The starting design was a nanobody that sat across a mostly helical surface of a bacterial ArsR family transcriptional regulator, with all three CDRs and a little framework in contact.

Target: MAKTKISKLAKALADETRCKIFELIAKSKEISCKEITERIGLRQPTISHHLKILTESGLVNVRREGQFHYFSINKKTLAEFSNYLAQFQKAI

Starting nanobody: QLQLVESGGGLVQAGGSMRLSCAASRNIAEFIMGWHRQAPGKQRELVAKILLNWANYADSVKGRFTISRDNTKNTVYLQMNSLKVEDTAVYYCAAFSLVTPTTYWGQGTQVTVSS

Folding the sequences together gives this model.
């Protein structure tokens, strides 16, 4: 995994609110922006900002159906990042 | 290179609270950040660490200590509540780079808990 990809993935998950959004998406097969907004309880522009960062990092996929956007975990990217991190479990 | 500077230590009575800070010389988002401590005559031990946004604690401090990070300030905190005399130690900030696997250490800050 390239150093720039690792850095981007780490930055995507280094925000408390963004981690909560990520975890909510991970617990769902697929989830809409509306439901994320309702469950997290922040304003939609804030939620959209975090979702953009997550999708641009490659951790989250987006699917459009009409006017609605649905989000799901990119399982390949998550597995690659998780495997990378696992080699450091005893670090620090 | 990464430089770490701890602050916030000092003298506190048992039962009291104290917050340690660790200022990093650059962005810390891609590091595992942690706090270690070393009491006189004892080996250095892990107190708390935070990987991205997930924290882990030594059993001796669970429920009393909280690690947090503020990536916009390149700073890691250790909030220490319900302090005990046994918490007396030099506290060190540590960082492990996820990108170029290397560990960095601060110089330490003394915490003294009096009864």
């Amino acid at each position: 995994m390239a150093k720039t990809k690792i850095s981007k993935l780490a930055k995507a998950l280094a925000d408390e609110t963004r981690c909560k959004i990520f975890e909510l998406i991970a617990k769902s097969k697929e989830i809409s922006c509306k439901e994320i907004t309702e469950r997290i309880g922040l304003r939609q522009p804030t939620i959209s900002h975090h979702l953009k960062i997550l999708t641009e990092s490659g951790l989250v996929n987006v699917r459009r159906e009409g006017q609605f956007h649905y989000f799901s975990i990119n399982k390949k990217t998550l597995a690659e990042f998780s495997n990378y991190l696992a080699q450091f479990q005893k670090a620090i | 290179q990464l430089q770490l500077v701890e602050s916030g230590g000092g003298l506190v009575q048992a039962g009291g609270s104290m917050r340690l800070s660790c200022a990093a010389s650059r962005n810390i988002a891609e590091f595992i950040m942690g706090w270690h401590r070393q009491a006189p005559g004892k080996q250095r031990e892990l107190v708390a660490k935070i990987l991205l946004n997930w924290a882990n604690y030594a059993d001796s401090v669970k429920g009393r200590f909280t690690i947090s990070r503020d990536n916009t300030k390149n700073t890691v905190y250790l909030q220490m509540n319900s302090l005990k005399v046994e918490d007396t130690a030099v506290y060190y900030c540590a960082a492990f780079s996820l990108v170029t696997p290397t560990t960095y250490w601060g110089q330490g800050t003394q915490v003294t808990v009096s009864s």

Numbering runs sequentially along each chain, without an antibody scheme. CDR1 met target S7 and K11, CDR2 lay along the stretch from target A10 to E23, and CDR3 reached both the first helix and the region around target F88. Several binder side chains gathered around I92, the target's last residue. All structures and outcomes here were computed, so statements about binding describe the quality of a predicted interface and were never tested experimentally. Each design was compared with the template, meaning the best design up to that point.

The first swap was G34S in CDR1, where the glycine only grazed target I92. The result was a far poorer predicted binder. The model could not place it confidently, so there were no new contacts to read, though space beside I92 may have been too tight for a side chain.

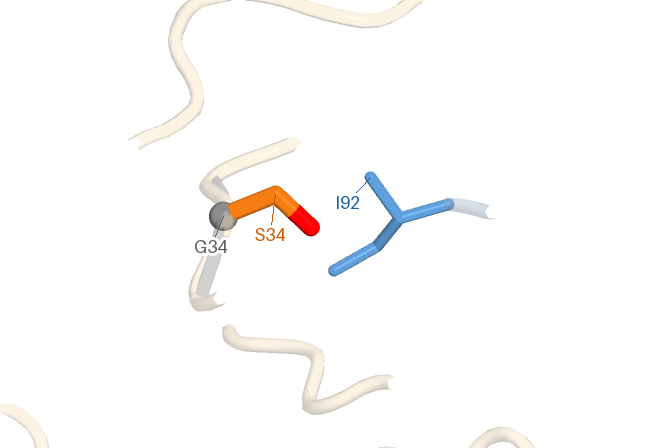
G34S laid onto the earlier design's pose near target I92, with the old side chain gray, the new one orange and target residues blue. Each close-up shows one of several predicted models, with close polar atoms joined by dashes; the description keeps to bonds found in a majority of the models.

F96Y added a hydroxyl to a CDR3 ring that rested against target F88 and A91. This was a large predicted loss, with no reliable pose. Plausibly the hydroxyl landed in a snug, nonpolar spot with no hydrogen-bond partner.

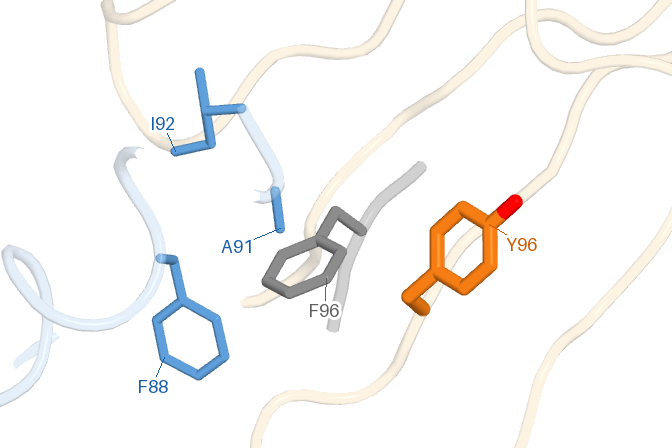
F96Y with target F88, A91 and I92.

In CDR2, L52F replaced a leucine lying on target A10 and L13. The design was more likely to bind, by the model, and became the template. The ring kept those contacts and reached target F81, probably filling a hydrophobic recess more completely. Elsewhere, binder E30 gained packing on target S7 and a salt bridge to K11, binder A29 lost touch with that lysine, and binder W54 settled against target E23.

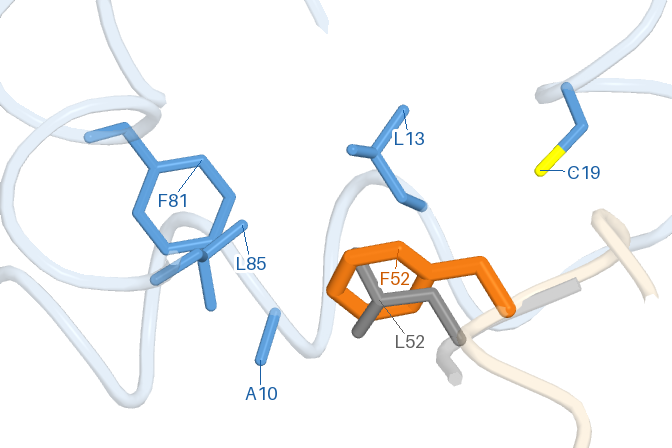
L52F among target A10, L13, C19, F81 and L85.

E30Q neutralized the CDR1 glutamate, which hydrogen-bonded to target S7, lay against S7, A10 and K11, and formed that salt bridge. It gave a poorer predicted binder. Glutamine held on to S7 and A10 but lost K11, suggesting that the charge pairing mattered.

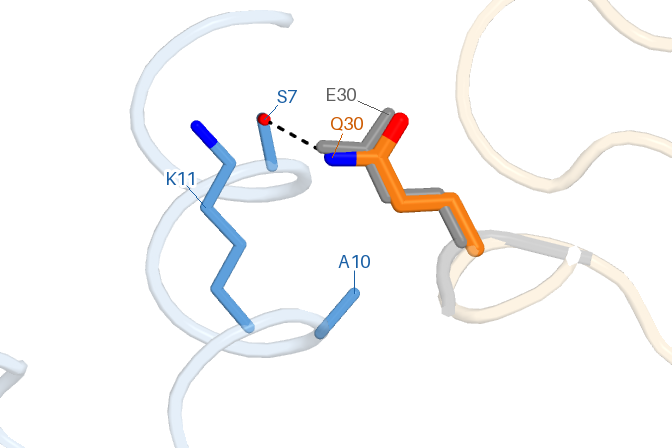
E30Q beside target S7, A10 and K11.

V99W changed a CDR3 valine tucked against target K3 and S7. By the model, this design was much less likely to bind. No dependable pose emerged, and the indole was probably too bulky to sit so close to the helix.

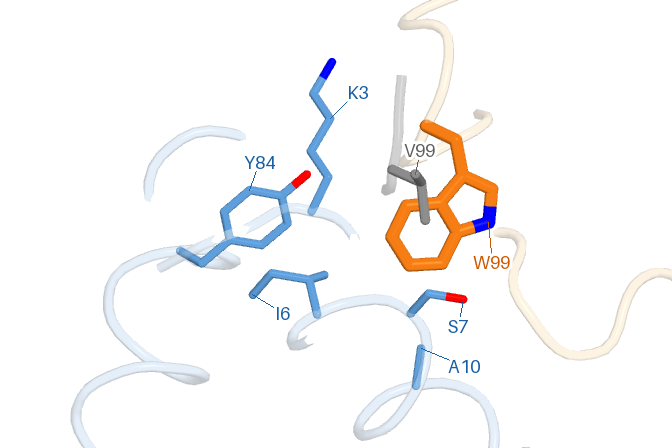
V99W with target K3, I6, S7, A10 and Y84.

Binder I32, in CDR1, leaned on target I92, and I32T made it smaller and more polar. A predicted loss followed. Threonine still touched I92, but presumably offered it less hydrophobic surface.

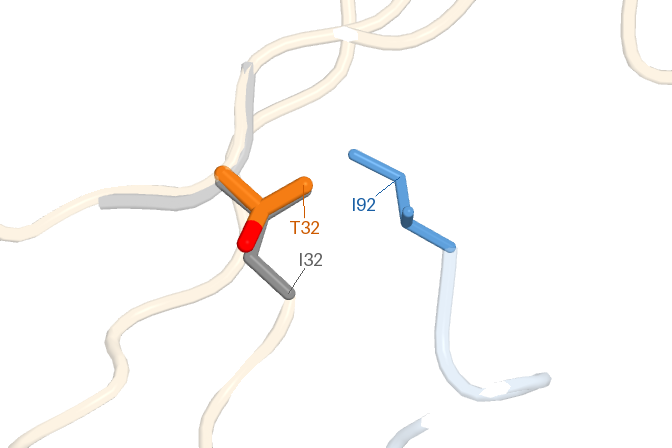
I32T next to target I92.

I32M replaced the same isoleucine against target I92 with a longer, unbranched side chain. This was a predicted gain, and the template now carried M32 along with F52. The contact partner stayed the same, so the contacts alone did not explain it. Flexible methionine may have fitted around I92 better than either beta-branched residue.

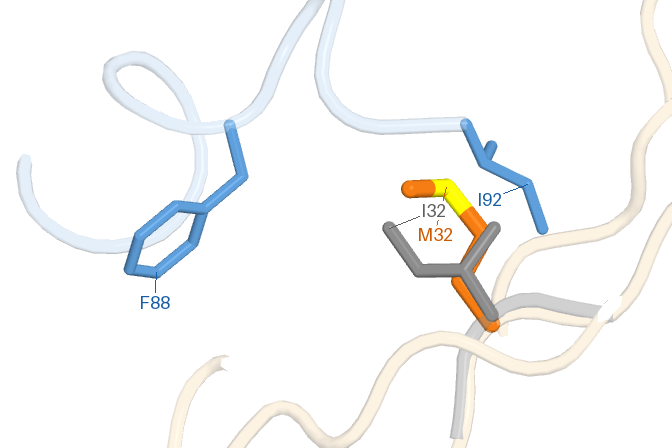
I32M with target F88 and I92.

F52I put a branched aliphatic residue in place of the ring touching target A10, L13 and F81. The design was a far poorer predicted binder. Isoleucine kept A10 and L13 but missed F81, and binder E30 lost its salt bridge and its packing on target S7 and K11. New contacts from binder A29 to target K11 and binder L51 to target L85 did not compensate. The ring seemed to influence how the neighboring loop sat.

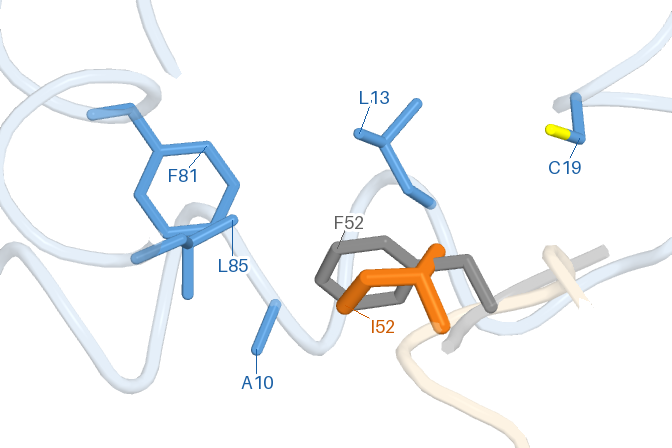
F52I among target A10, L13, C19, F81 and L85.

W54A removed a CDR2 indole that hydrogen-bonded to target E23. Predicted binding was essentially unchanged, and the template kept its tryptophan. Alanine made no lasting contact, so the bond apparently added little, perhaps because water could satisfy E23 equally well.

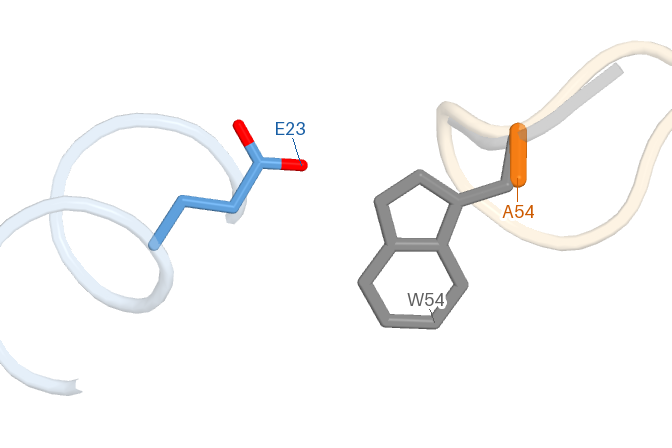
W54A near target E23.

G34Y placed an aromatic ring where the binder's glycine just brushed target I92. It brought a large predicted loss. Tyrosine did lie against I92, but binder K49 and A94 lost their packing on that residue, and the E30 salt bridge disappeared. Taken with the serine result, this suggested that glycine left room the target's tail needed.

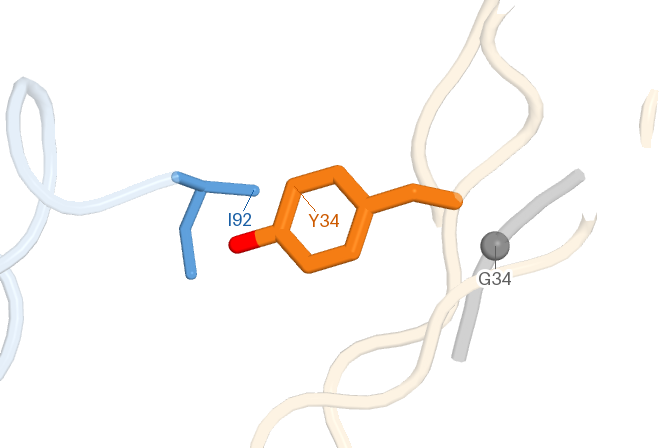
G34Y next to target I92.

F52L put leucine back where phenylalanine met target A10, L13 and F81, now with M32 present. The model made this design less likely to bind. Leucine touched the same residues, yet binder E30 again lost its salt bridge and its packing on target S7 and K11. Merely reaching F81 was evidently not enough, and the ring's size and shape probably counted too.

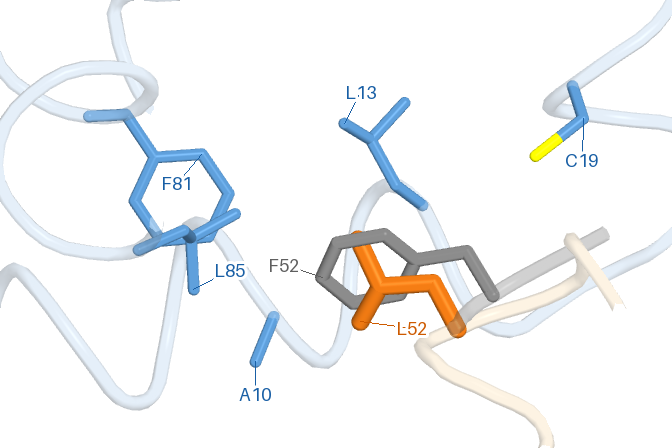
F52L with target A10, L13, C19, F81 and L85.

N53Y enlarged a CDR2 residue whose only partner was target C19. The result was a better predicted binder, and Y53 joined the template. Tyrosine retained C19 and spread over target A14, D15 and E16, while binder W54 picked up target L13. The broad ring likely covered surface that asparagine had left open.

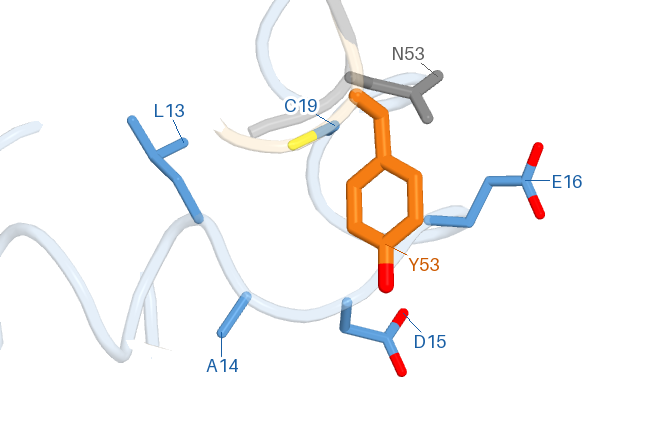
N53Y against target L13, A14, D15, E16 and C19.

E30M put a nonpolar chain in place of the glutamate that touched target A10, hydrogen-bonded to S7 and paired with K11. This came out as a predicted loss. Methionine lay against the same residues but made neither polar interaction. As with glutamine, similar reach seemed no substitute for a carboxylate.

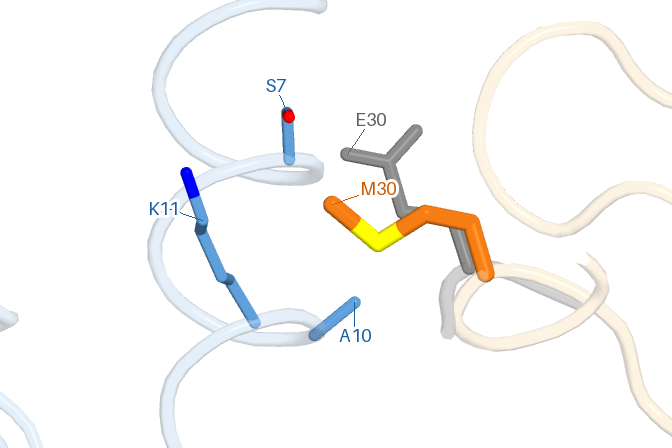
E30M beside target S7, A10 and K11.

F52Q introduced an amide where the ring rested on target A10, L13 and F81. The design was far less likely to bind, by the model, and its placement was uncertain. Burying a polar group among those hydrophobic residues was probably costly.

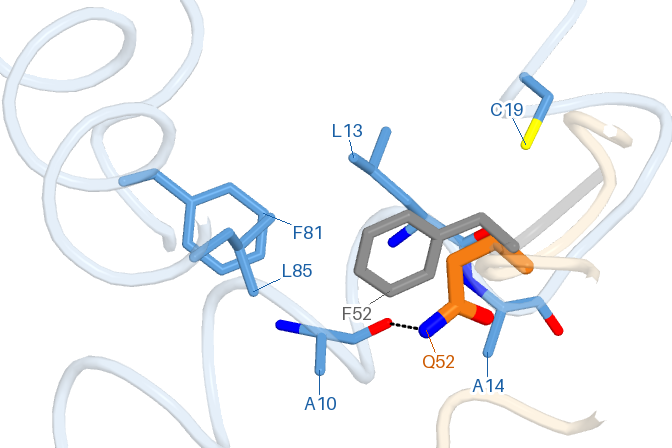
F52Q among target A10, L13, A14, C19, F81 and L85.

F52L was then tried on the template carrying Y53, where phenylalanine still contacted target A10, L13 and F81. Here the predicted loss was large. Leucine kept A10 and L13 but not F81, and binder T103 lost its hydrogen bond to the backbone of target A91. The neighboring tyrosine apparently could not stand in for the ring at 52.

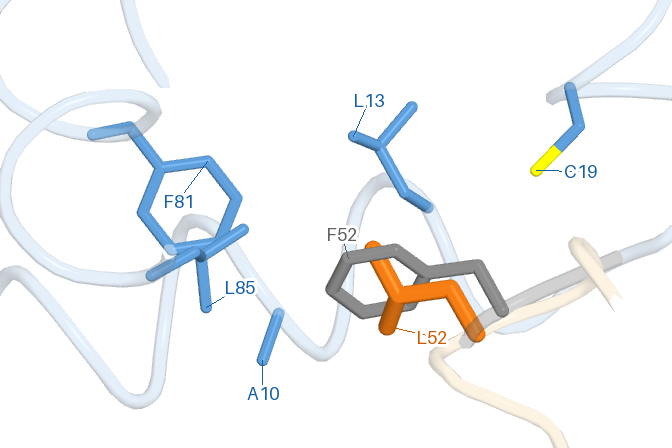
F52L with target A10, L13, C19, F81 and L85 around it.

W54A was also repeated on this template, where the tryptophan touched target L13, F22 and E23 and still hydrogen-bonded to E23. The design was about equally likely to bind, by the model, and the template stayed as it was. Alanine again had no steady partner. The contacts did not explain why so much packing could go at so little cost.

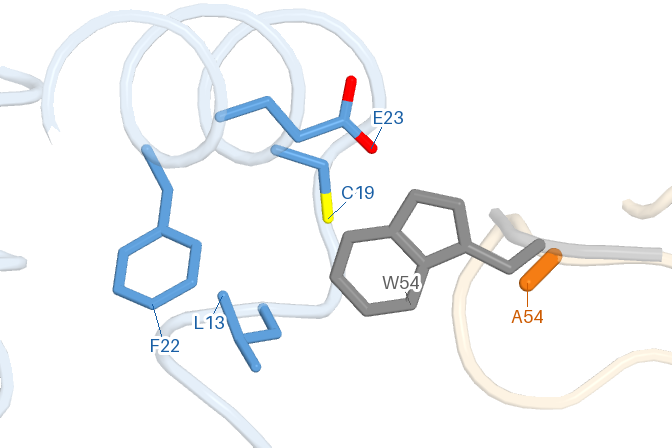
W54A with target L13, C19, F22 and E23.

The best design overall combined L52F, I32M and N53Y. It was a far better predicted binder than the start, with a confidently modelled interface.

Final nanobody: QLQLVESGGGLVQAGGSMRLSCAASRNIAEFMMGWHRQAPGKQRELVAKILFYWANYADSVKGRFTISRDNTKNTVYLQMNSLKVEDTAVYYCAAFSLVTPTTYWGQGTQVTVSS

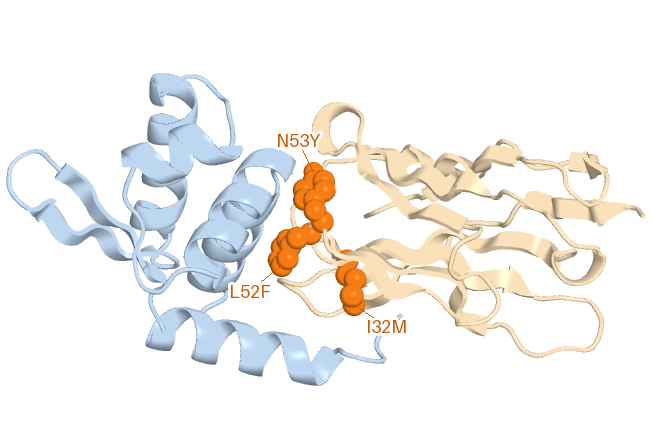
The whole final complex, with the target pale blue, the binder pale orange and the side chains that differ from the start as orange spheres.

For this target, the predictions favored phenylalanine at binder position 52, against target A10, L13 and F81, and tyrosine at 53, covering target A14 to E16 and C19. They preferred glutamate at binder 30, where it could engage both target S7 and K11. Around target I92, they favored a flexible hydrophobic methionine at binder 32 and glycine at 34. Binder H36, K49 and A94 also surrounded I92, and K49, N71 and T103 hydrogen-bonded to the target's backbone, though none of these was varied. In CDR3, phenylalanine at 96 suited target F88 and A91, and compact valine at 99 suited the first helix. Binder 54 accepted alanine about as well as tryptophan. The things to avoid, by the model, were aliphatic or polar replacements at 52, loss of the charge at 30, a hydroxyl at 32 or 96, an added side chain at 34 and a bulky ring at 99.